# Mutations in a nanobody against a Spirochaetales organic solvent tolerance-like protein

The target is an organic solvent tolerance-like N-terminal domain-containing protein from a Spirochaetales bacterium. The site lies mostly on beta strands, where hydrophobic side chains sit among acidic and basic ones.

Target sequence: MWWRRSELLSICLLALLVSGIPRSSHADVFKFSGDQVNTTLAKGKERTILRGNAVIQSDNTRITAKEIEIYGKEFQFARCSGEVTAWESEKKILITCETLTYDRVEKVIVASGNAYMEDRKNEMIVRGERLENRDKEDLTIIQIGVRILKKDLSARAEYVRYKRDTDILELSGLPQVFWKKDQYRAARIIMNLKTDEITLAGDVEGSIVSKPEKKTDGD

Starting nanobody (VHH): QVQLQESGGGLVQAGGSLRLSCAKSGRGSGIIIMGWFRQAPGKEREFVAAITRGDLFINYADSVKGRFTILRDKGMNTAYLQMNSLEPEDTAVYYCAATRDLEFSLGTADFWGQGTQVTVSS

Modelled complex:
């Protein structure tokens, strides 16, 4: 009789353990603060507005702004405005902008208004009017007046797709690239920064200012 | 509106050191790069050093590399220029500048300080 209860408890414990390991905000405490907090608890209209030194923290993402509105089921969504800063500590990505939306479940940030990103692992800076970072895919999309800076790279375009895990840049919208002292223009440019490969398509122009150097053993 | 204020200039003997500070005040959203220019008597204003918001990239003029260090606080409110092994040729008015651009140049600087005099005597 006691082992039957033990079997039921084991079954219940296994079910509780499985149901207790969802990818919820409760696993990585969701925190928020601000100088002033206003909450609406009306069903289907639940919202909290943080004003003044507003902060949210979810998993490895910390966002600060002058104002943050959080809403949706379990505060899945945030809208941030005024001197917005987002820091993702695992992938070491800094994003700043004028306005930002955040989905903490899908781990998607959309930054607008002088959007700026530092990718510290890949040593790259990007800016544009709109920046979307899809953290689960290691994908960053930058649009409108795009500028890129890396040690041996300066680029501009109207549309950039950046795969941070493979270090592949896809540039379009009149892309202009200065890379390793050489200049490139085309309708579309694809760069693999790990392999030093470049693919140019459409109205291709290039200017080679220097020959590639073989590195000598001594650096 | 962003305002920049330099401090820390003065008279120093050759081989000495100074630390310049640049305090940022006002609403400065979108500032990506802070840095320093200098202008010696009878010369054009020239780049000295720059640092990005998260300190990912730091750049120096060749003439100061190894002697000067640019630093900033984590709040992005103050940039510093540590100047060591000063030479008479470093005598100039030093200007703090800031930009919302990824290029840091005379043409891309959005905000300027009033400047601080550094004089290096032999």
């Amino acid at each position: 009789m006691w082992w039957r209860r033990s079997e039921l408890l084991s079954i219940c414990l296994l079910a509780l353990l499985v149901s207790g390991i969802p990818r919820s905000s409760h696993a990585d405490v969701f925190k928020f603060s601000g100088d002033q907090v206003n909450t609406t608890l009306a069903k289907g209209k639940e919202r909290t507005i943080l004003r003044g030194n507003a902060v949210i923290q979810s998993d490895n993402t910390r966002i600060t702004a002058k104002e943050i509105e959080i809403y949706g089921k379990e505060f899945q969504f945030a809208r941030c405005s005024g001197e917005v800063t987002a820091w993702e500590s695992e992938k070491k990505i800094l994003i700043t902008c004028e306005t930002l939306t955040y989905d903490r479940v899908e781990k998607v940030i959309v930054a607008s208004g002088n959007a700026y990103m530092e990718d510290r692992k890949n040593e790259m800076i990007v800016r544009g009017e709109r920046l979307e970072n899809r953290d689960k895919e290691d994908l960053t999309i930058i649009q409108i007046g795009v500028r890129i800076l890396k040690k041996d790279l300066s680029a501009r375009a109207e549309y950039v797709r950046y795969k941070r895990d493979t270090d592949i840049l896809e540039l379009s919208g009149l892309p202009q690239v200065f890379w390793k002292k050489d200049q490139y223009r085309a309708a579309r440019i694809i760069m693999n920064l790990k392999t030093d490969e470049i693919t140019l398509a459409g109205d291709v122009e290039g200017s080679i200012v220097s020959k590639p150097e073989k590195k000598t053993d001594g650096d | 509106q962003v305002q920049l204020q330099e401090s820390g200039g003065g008279l120093v003997q050759a081989g000495g050191s100074l630390r310049l500070s640049c305090a940022k005040s006002g609403r400065g959203s979108g500032i990506i790069i802070m840095g320093w220019f200098r202008q010696a008597p009878g010369k054009e204003r020239e780049f000295v050093a720059a640092i990005t918001r998260g300190d990912l990239f730091i750049n120096y003029a060749d003439s100061v590399k190894g002697r000067f260090t640019i630093l900033r606080d984590k709040g992005m409110n103050t940039a510093y220029l540590q100047m060591n092994s000063l030479e008479p040729e470093d005598t100039a008015v030093y200007y703090c500048a800031a930009t919302r651009d990824l290029e840091f140049s005379l043409g891309t600087a959005d905000f300027w300080g009033q400047g601080t005099q550094v004089t290096v005597s032999s």

Numbering runs sequentially along each chain and follows no antibody scheme. All structures and outcomes here are computed predictions, and none has been checked by experiment.

Initially, the binder's CDR2 lies against target Glu118, Arg120 and Ile125. Ile32 in CDR1 meets target Tyr116 and Arg127, while Leu102 in CDR3 reaches target Arg127, Arg147 and Ile148. Each candidate is made from and compared with the best design so far, called the parent.

## Candidate 1: G54A

Binder Gly54, in CDR2, forms backbone hydrogen bonds with target Glu118 and Arg120. Replacing it with alanine is computed to be unfavorable. No reliable binding pose emerges, which may mean that the loop, as it sits here, has little room for a methyl group.

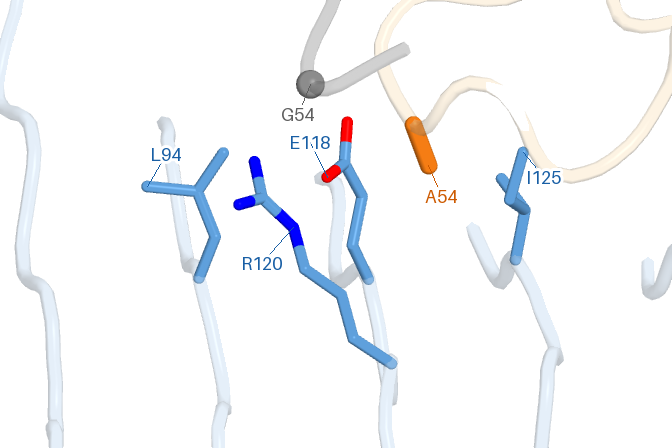
G54A near target Leu94, Glu118, Arg120 and Ile125, with the old side chain in gray, the new one in orange and target residues in blue. Dashes in these pictures mark polar contacts in a single prediction; the text counts only contacts that most of the models share.

## Candidate 2: R27K

Arg27, in CDR1, sits near target Lys66, another positive charge. The change to lysine is computed to be neutral, and the parent stays. Lys27 makes no stable target contact and keeps the charge, so any repulsion probably remains.

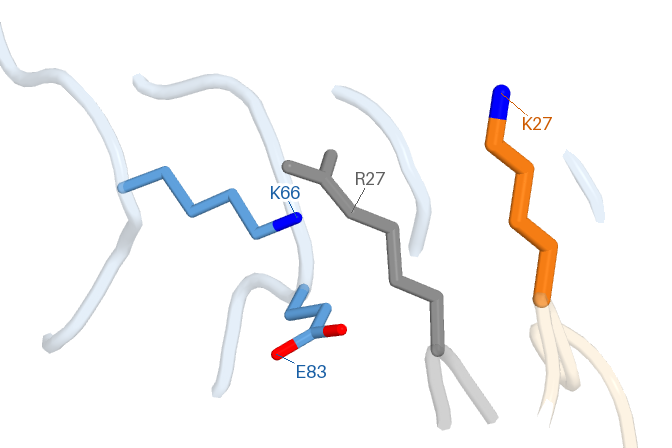
R27K with target Lys66 and Glu83.

## Candidate 3: G54A+D55G

This pair alters the hydrogen-bonding Gly54 and its neighbor Asp55, which forms a salt bridge with target Arg120. It is computed to be unfavorable, and the binder cannot be placed with confidence. The result resembles that of G54A alone and says little about D55G.

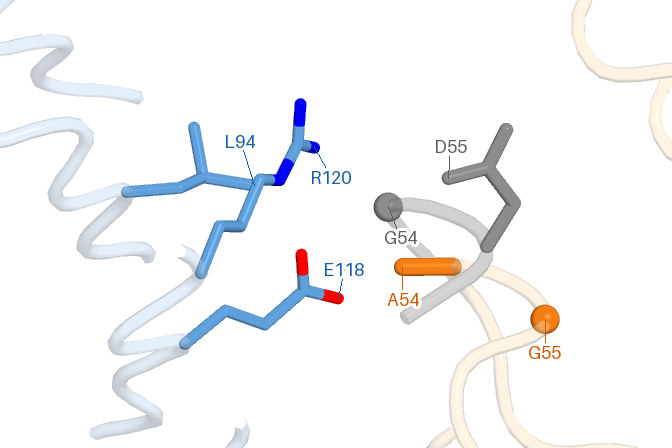
G54A+D55G with target Leu94, Glu118 and Arg120.

## Candidate 4: G54D

Aspartate replaces Gly54, whose backbone bonds to target Glu118 and Arg120. The mutation is computed to be strongly unfavorable. There is no dependable pose to inspect, but added bulk and a negative charge beside Glu118 are plausible causes.

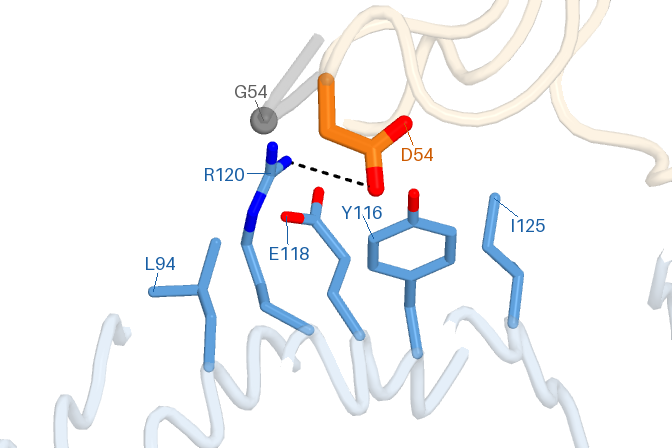
G54D among target Leu94, Tyr116, Glu118, Arg120 and Ile125.

## Candidate 5: L56R

Leu56, in CDR2, rests against target Glu118, Arg120, Glu123, Met124 and Ile125. Arginine here is computed to be unfavorable and leaves the pose uncertain. Despite the nearby glutamates, it may sacrifice nonpolar packing and repel Arg120.

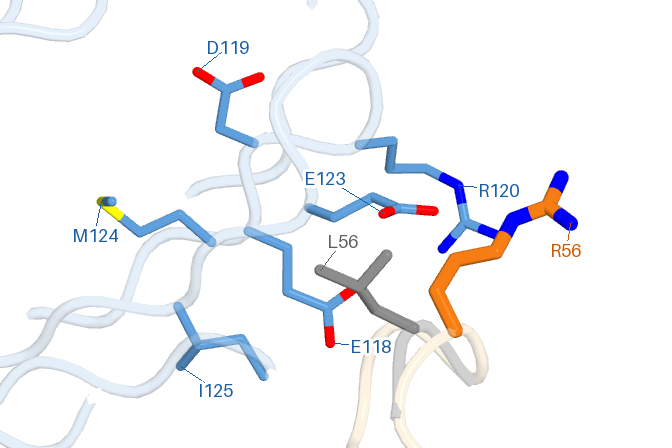
L56R laid onto the parent's pose, near target Glu118, Arg120, Glu123 and Ile125.

## Candidate 6: R27E

Glutamate reverses the charge of binder Arg27 near target Lys66. This is computed to be favorable, and the candidate becomes the parent. Glu27 has no persistent target contact, so no direct bond explains the gain. Longer-range electrostatics would fit both this result and the neutral effect of lysine.

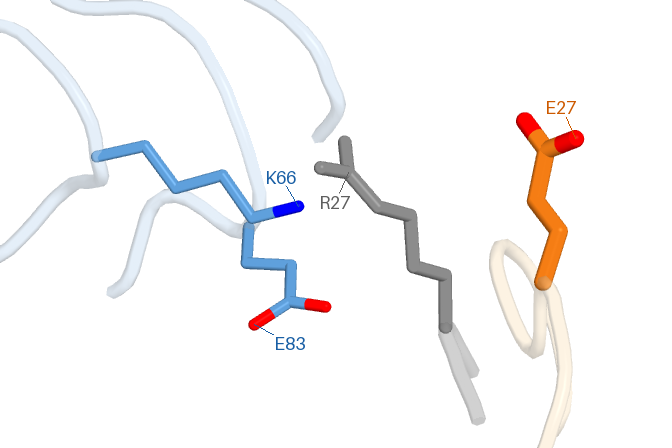
R27E with target Lys66 and Glu83.

## Candidate 7: G54L+L56F

Both CDR2 residues grow. In the parent, Gly54 bonds to target Glu118 and Arg120, while Leu56 makes a backbone hydrogen bond to Glu118 and touches Arg120, Glu123 and Met124. The pair is computed to be strongly unfavorable, with no trustworthy pose. Crowding is a likely cause, though neither mutation can be singled out.

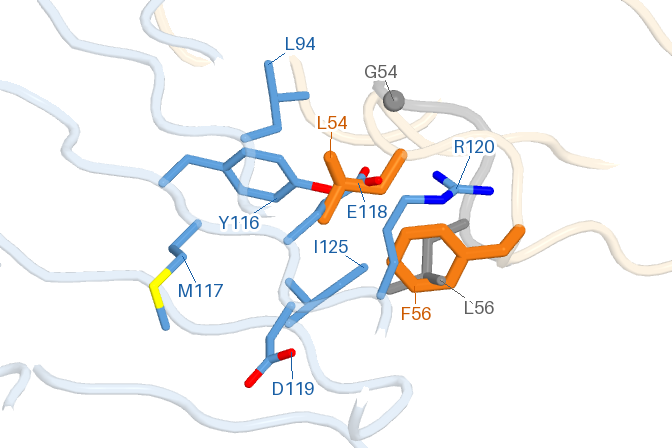
G54L+L56F laid onto the parent's pose, near target Leu94, Tyr116, Glu118 and Arg120.

## Candidate 8: L56W

Tryptophan replaces Leu56, which lies against target Glu118, Arg120, Glu123 and Met124. The effect is computed to be strongly unfavorable. The binder's placement becomes uncertain, suggesting that this version of CDR2 cannot accommodate the large indole ring.

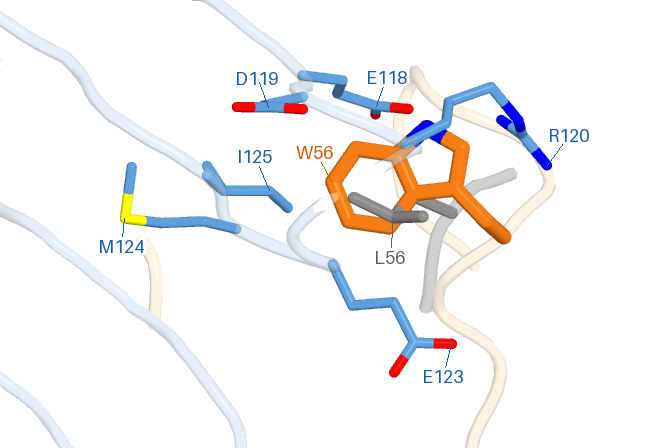
L56W laid onto the parent's pose, near target Glu118, Arg120, Glu123 and Met124.

## Candidate 9: G54D

Aspartate again replaces Gly54 beside target Glu118 and Arg120, now with R27E present. It is again computed to be strongly unfavorable and gives no reliable pose. The CDR1 mutation apparently does nothing to ease the presumed conflict with Glu118.

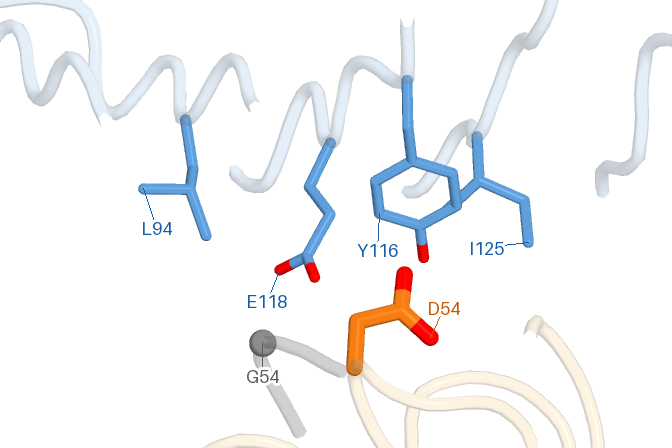
G54D with target Leu94, Tyr116, Glu118 and Ile125.

## Candidate 10: D55G

Glycine removes the side chain of binder Asp55, the salt-bridge partner of target Arg120. The mutation is computed to be favorable and is carried forward with R27E. Gly55 only grazes target Glu118, so its contacts do not explain the gain. Greater backbone freedom, or one less negative charge near Glu118, may outweigh the lost bridge.

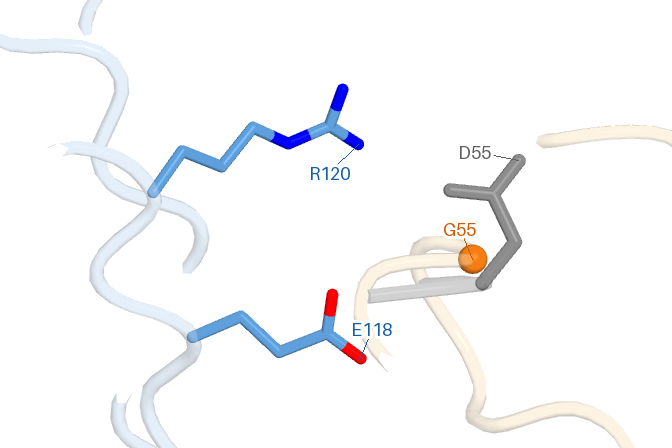
D55G with target Glu118 and Arg120.

## Candidate 11: G54A

Gly54, now followed by Gly55, still bonds to target Glu118 and Arg120. Alanine in this setting is computed to be strongly unfavorable. Ala54 touches Glu118 and keeps that backbone bond, and binder Leu56 gains contact with target Ile125. However, the bond to Arg120 disappears, and binder Thr52 and Leu56 lose theirs to Glu118. The methyl group appears to disturb the loop's hold on this glutamate.

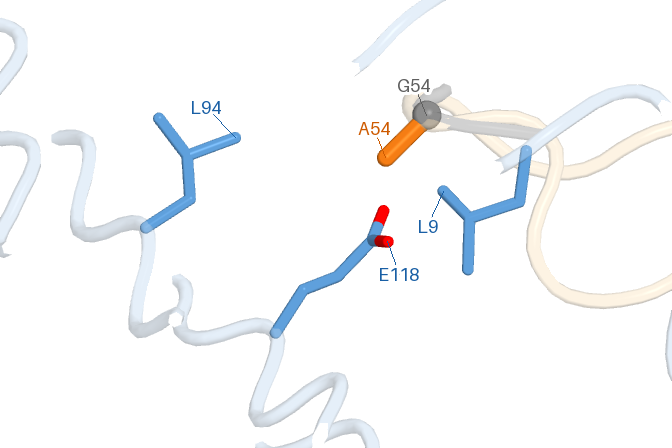
G54A with target Leu9, Leu94 and Glu118, the parent laid onto the new pose.

## Candidate 12: T52I+F57Y

In CDR2, Thr52 hydrogen-bonds to target Glu118, and Phe57 contacts target Glu123 and Ile125. Mutating both is computed to be unfavorable. In a shifted pose, Ile52 meets Ile125, while Tyr57 bonds to the target backbone at Glu123 and Lys151 and lies against Ile125, Leu149 and Lys150. Isoleucine has no hydroxyl for Glu118, and binder Leu56 leaves Glu118 and Arg120 for Ile125. These losses probably outweigh the added contacts.

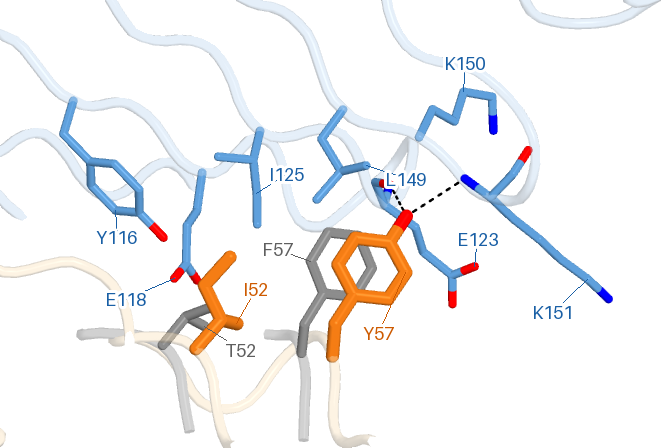
T52I+F57Y with target Glu118, Glu123, Ile125, Leu149, Lys150 and Lys151.

## Candidate 13: G54P

Proline replaces Gly54, the backbone partner of target Glu118 and Arg120. This is computed to be strongly unfavorable. The pose moves, setting Pro54 against Glu118 and Ile125. Binder Arg53 gains a salt bridge to Glu118, but positions 52, 54 and 56 lose their hydrogen bonds to it. Proline is rigid and lacks an amide hydrogen, which likely breaks up this network.

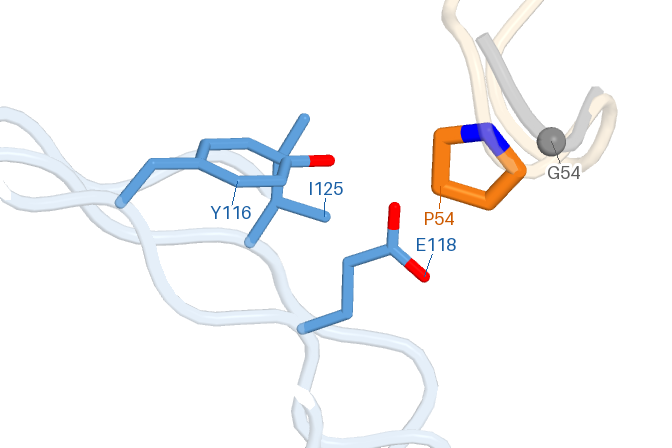
G54P with target Tyr116, Glu118 and Ile125, the parent laid onto the new pose.

## Candidate 14: T52S+L56W

Binder Thr52 and Leu56 both hydrogen-bond to target Glu118, and Leu56 also touches Arg120, Glu123 and Met124. Together the mutations are computed to be favorable, and both join the parent.

The pose shifts with both bonds to Glu118 intact. Trp56 now reaches target Trp87, Lys92 and Ile93 while still touching Glu118 and Arg120. Binder Ser29, Arg53 and Phe57 gain contacts with target Glu83, Leu94 and Leu149, respectively. Since L56W is unfavorable in candidate 8, the smaller Ser52, the inherited Gly55 or both may let the indole reach this largely nonpolar patch. Neither new mutation can take the credit alone.

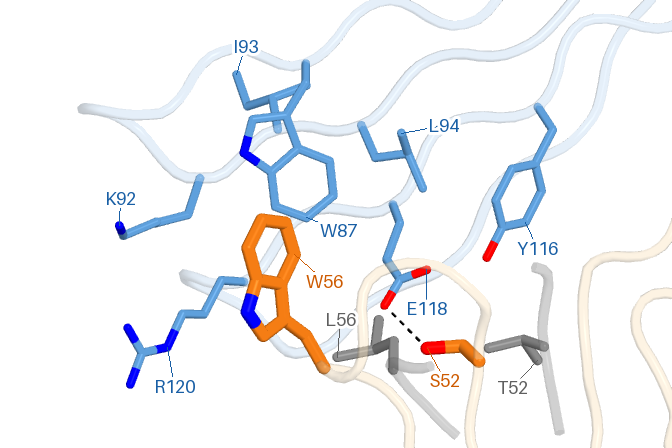
T52S+L56W with target Trp87, Lys92, Ile93, Leu94, Glu118 and Arg120.

## Candidate 15: L102W

Leu102, in CDR3, nestles among target Tyr116, Ile125, Arg127 and Arg147. Enlarging it to tryptophan is computed to be strongly unfavorable. Trp102 gives up Tyr116 and adds Ile148 and Leu149. Elsewhere, binder Gly55 loses a backbone bond to target Glu118, Ser29 leaves target Glu83, and Arg53 switches its hydrogen bond from target Thr85 to Thr96. The larger ring may unsettle the other loops.

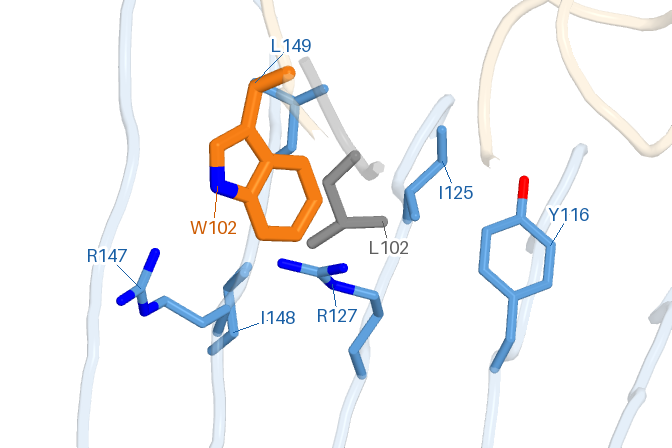
L102W with target Tyr116, Ile125, Arg127, Arg147, Ile148 and Leu149.

## Candidate 16: G54A

In the current parent, Gly54 makes a backbone hydrogen bond to target Glu118. Alanine is now computed to be favorable and is kept. Ala54 retains the bond and fits against target Trp87, Leu94 and Glu118. Binder Arg53 adds a backbone bond to Glu118, and framework Met76 meets Trp87. The pose adopted with T52S+L56W seems to offer the methyl group a hydrophobic niche that it can fill without disrupting the loop's bonds.

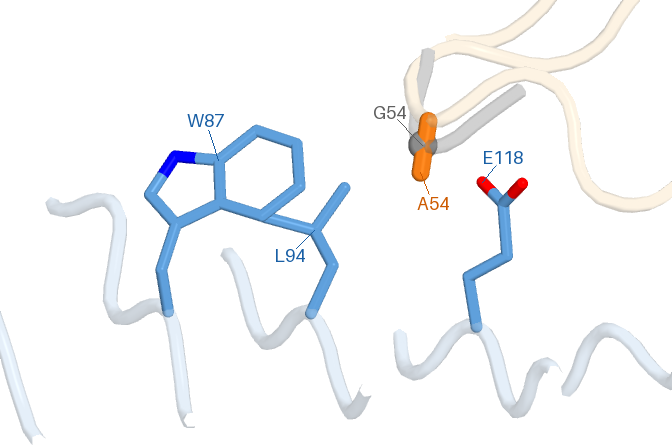
G54A with target Trp87, Leu94 and Glu118.

## R27E+T52S+G54A+D55G+L56W

Candidate 16 is the best design overall. Relative to the start, its five mutations together are computed to be strongly favorable, and its interface is predicted with confidence.

Final sequence: QVQLQESGGGLVQAGGSLRLSCAKSGEGSGIIIMGWFRQAPGKEREFVAAISRAGWFINYADSVKGRFTILRDKGMNTAYLQMNSLEPEDTAVYYCAATRDLEFSLGTADFWGQGTQVTVSS

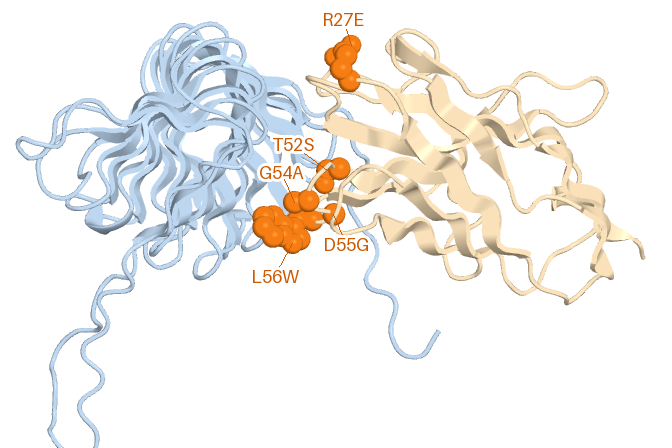
The whole final complex, with the target in pale blue, the binder in pale orange and side chains that differ from the start as orange spheres.

## What the target wants from a binder

The predictions favor a CDR2 that surrounds target Glu118 with hydrogen bonds, from a hydroxyl at position 52 and the backbone of residues 53 to 56. Around this center they favor glycine at 55 and, with Ser52 and Gly55 present, alanine at 54 and tryptophan at 56 against target Trp87. In CDR1, glutamate is preferred to a positive residue at 27.

Binder Phe57 and Leu102 cover target Ile125 and Leu149, with leucine preferred to tryptophan at 102. The final model also has binder Ile32 against target Tyr116, a backbone bond from Arg100 to target Arg127, and salt bridges from Asp101 and Glu103 to target Arg147, although no candidate varies these four positions.

The predictions disfavor aspartate or proline at 54, arginine at 56, and changes that gain packing at the cost of hydrogen bonds to Glu118. Preferences for size depend on context: Ala54 and Trp56 are both unfavorable in earlier parents, so each is best judged together with its neighbors in the loop.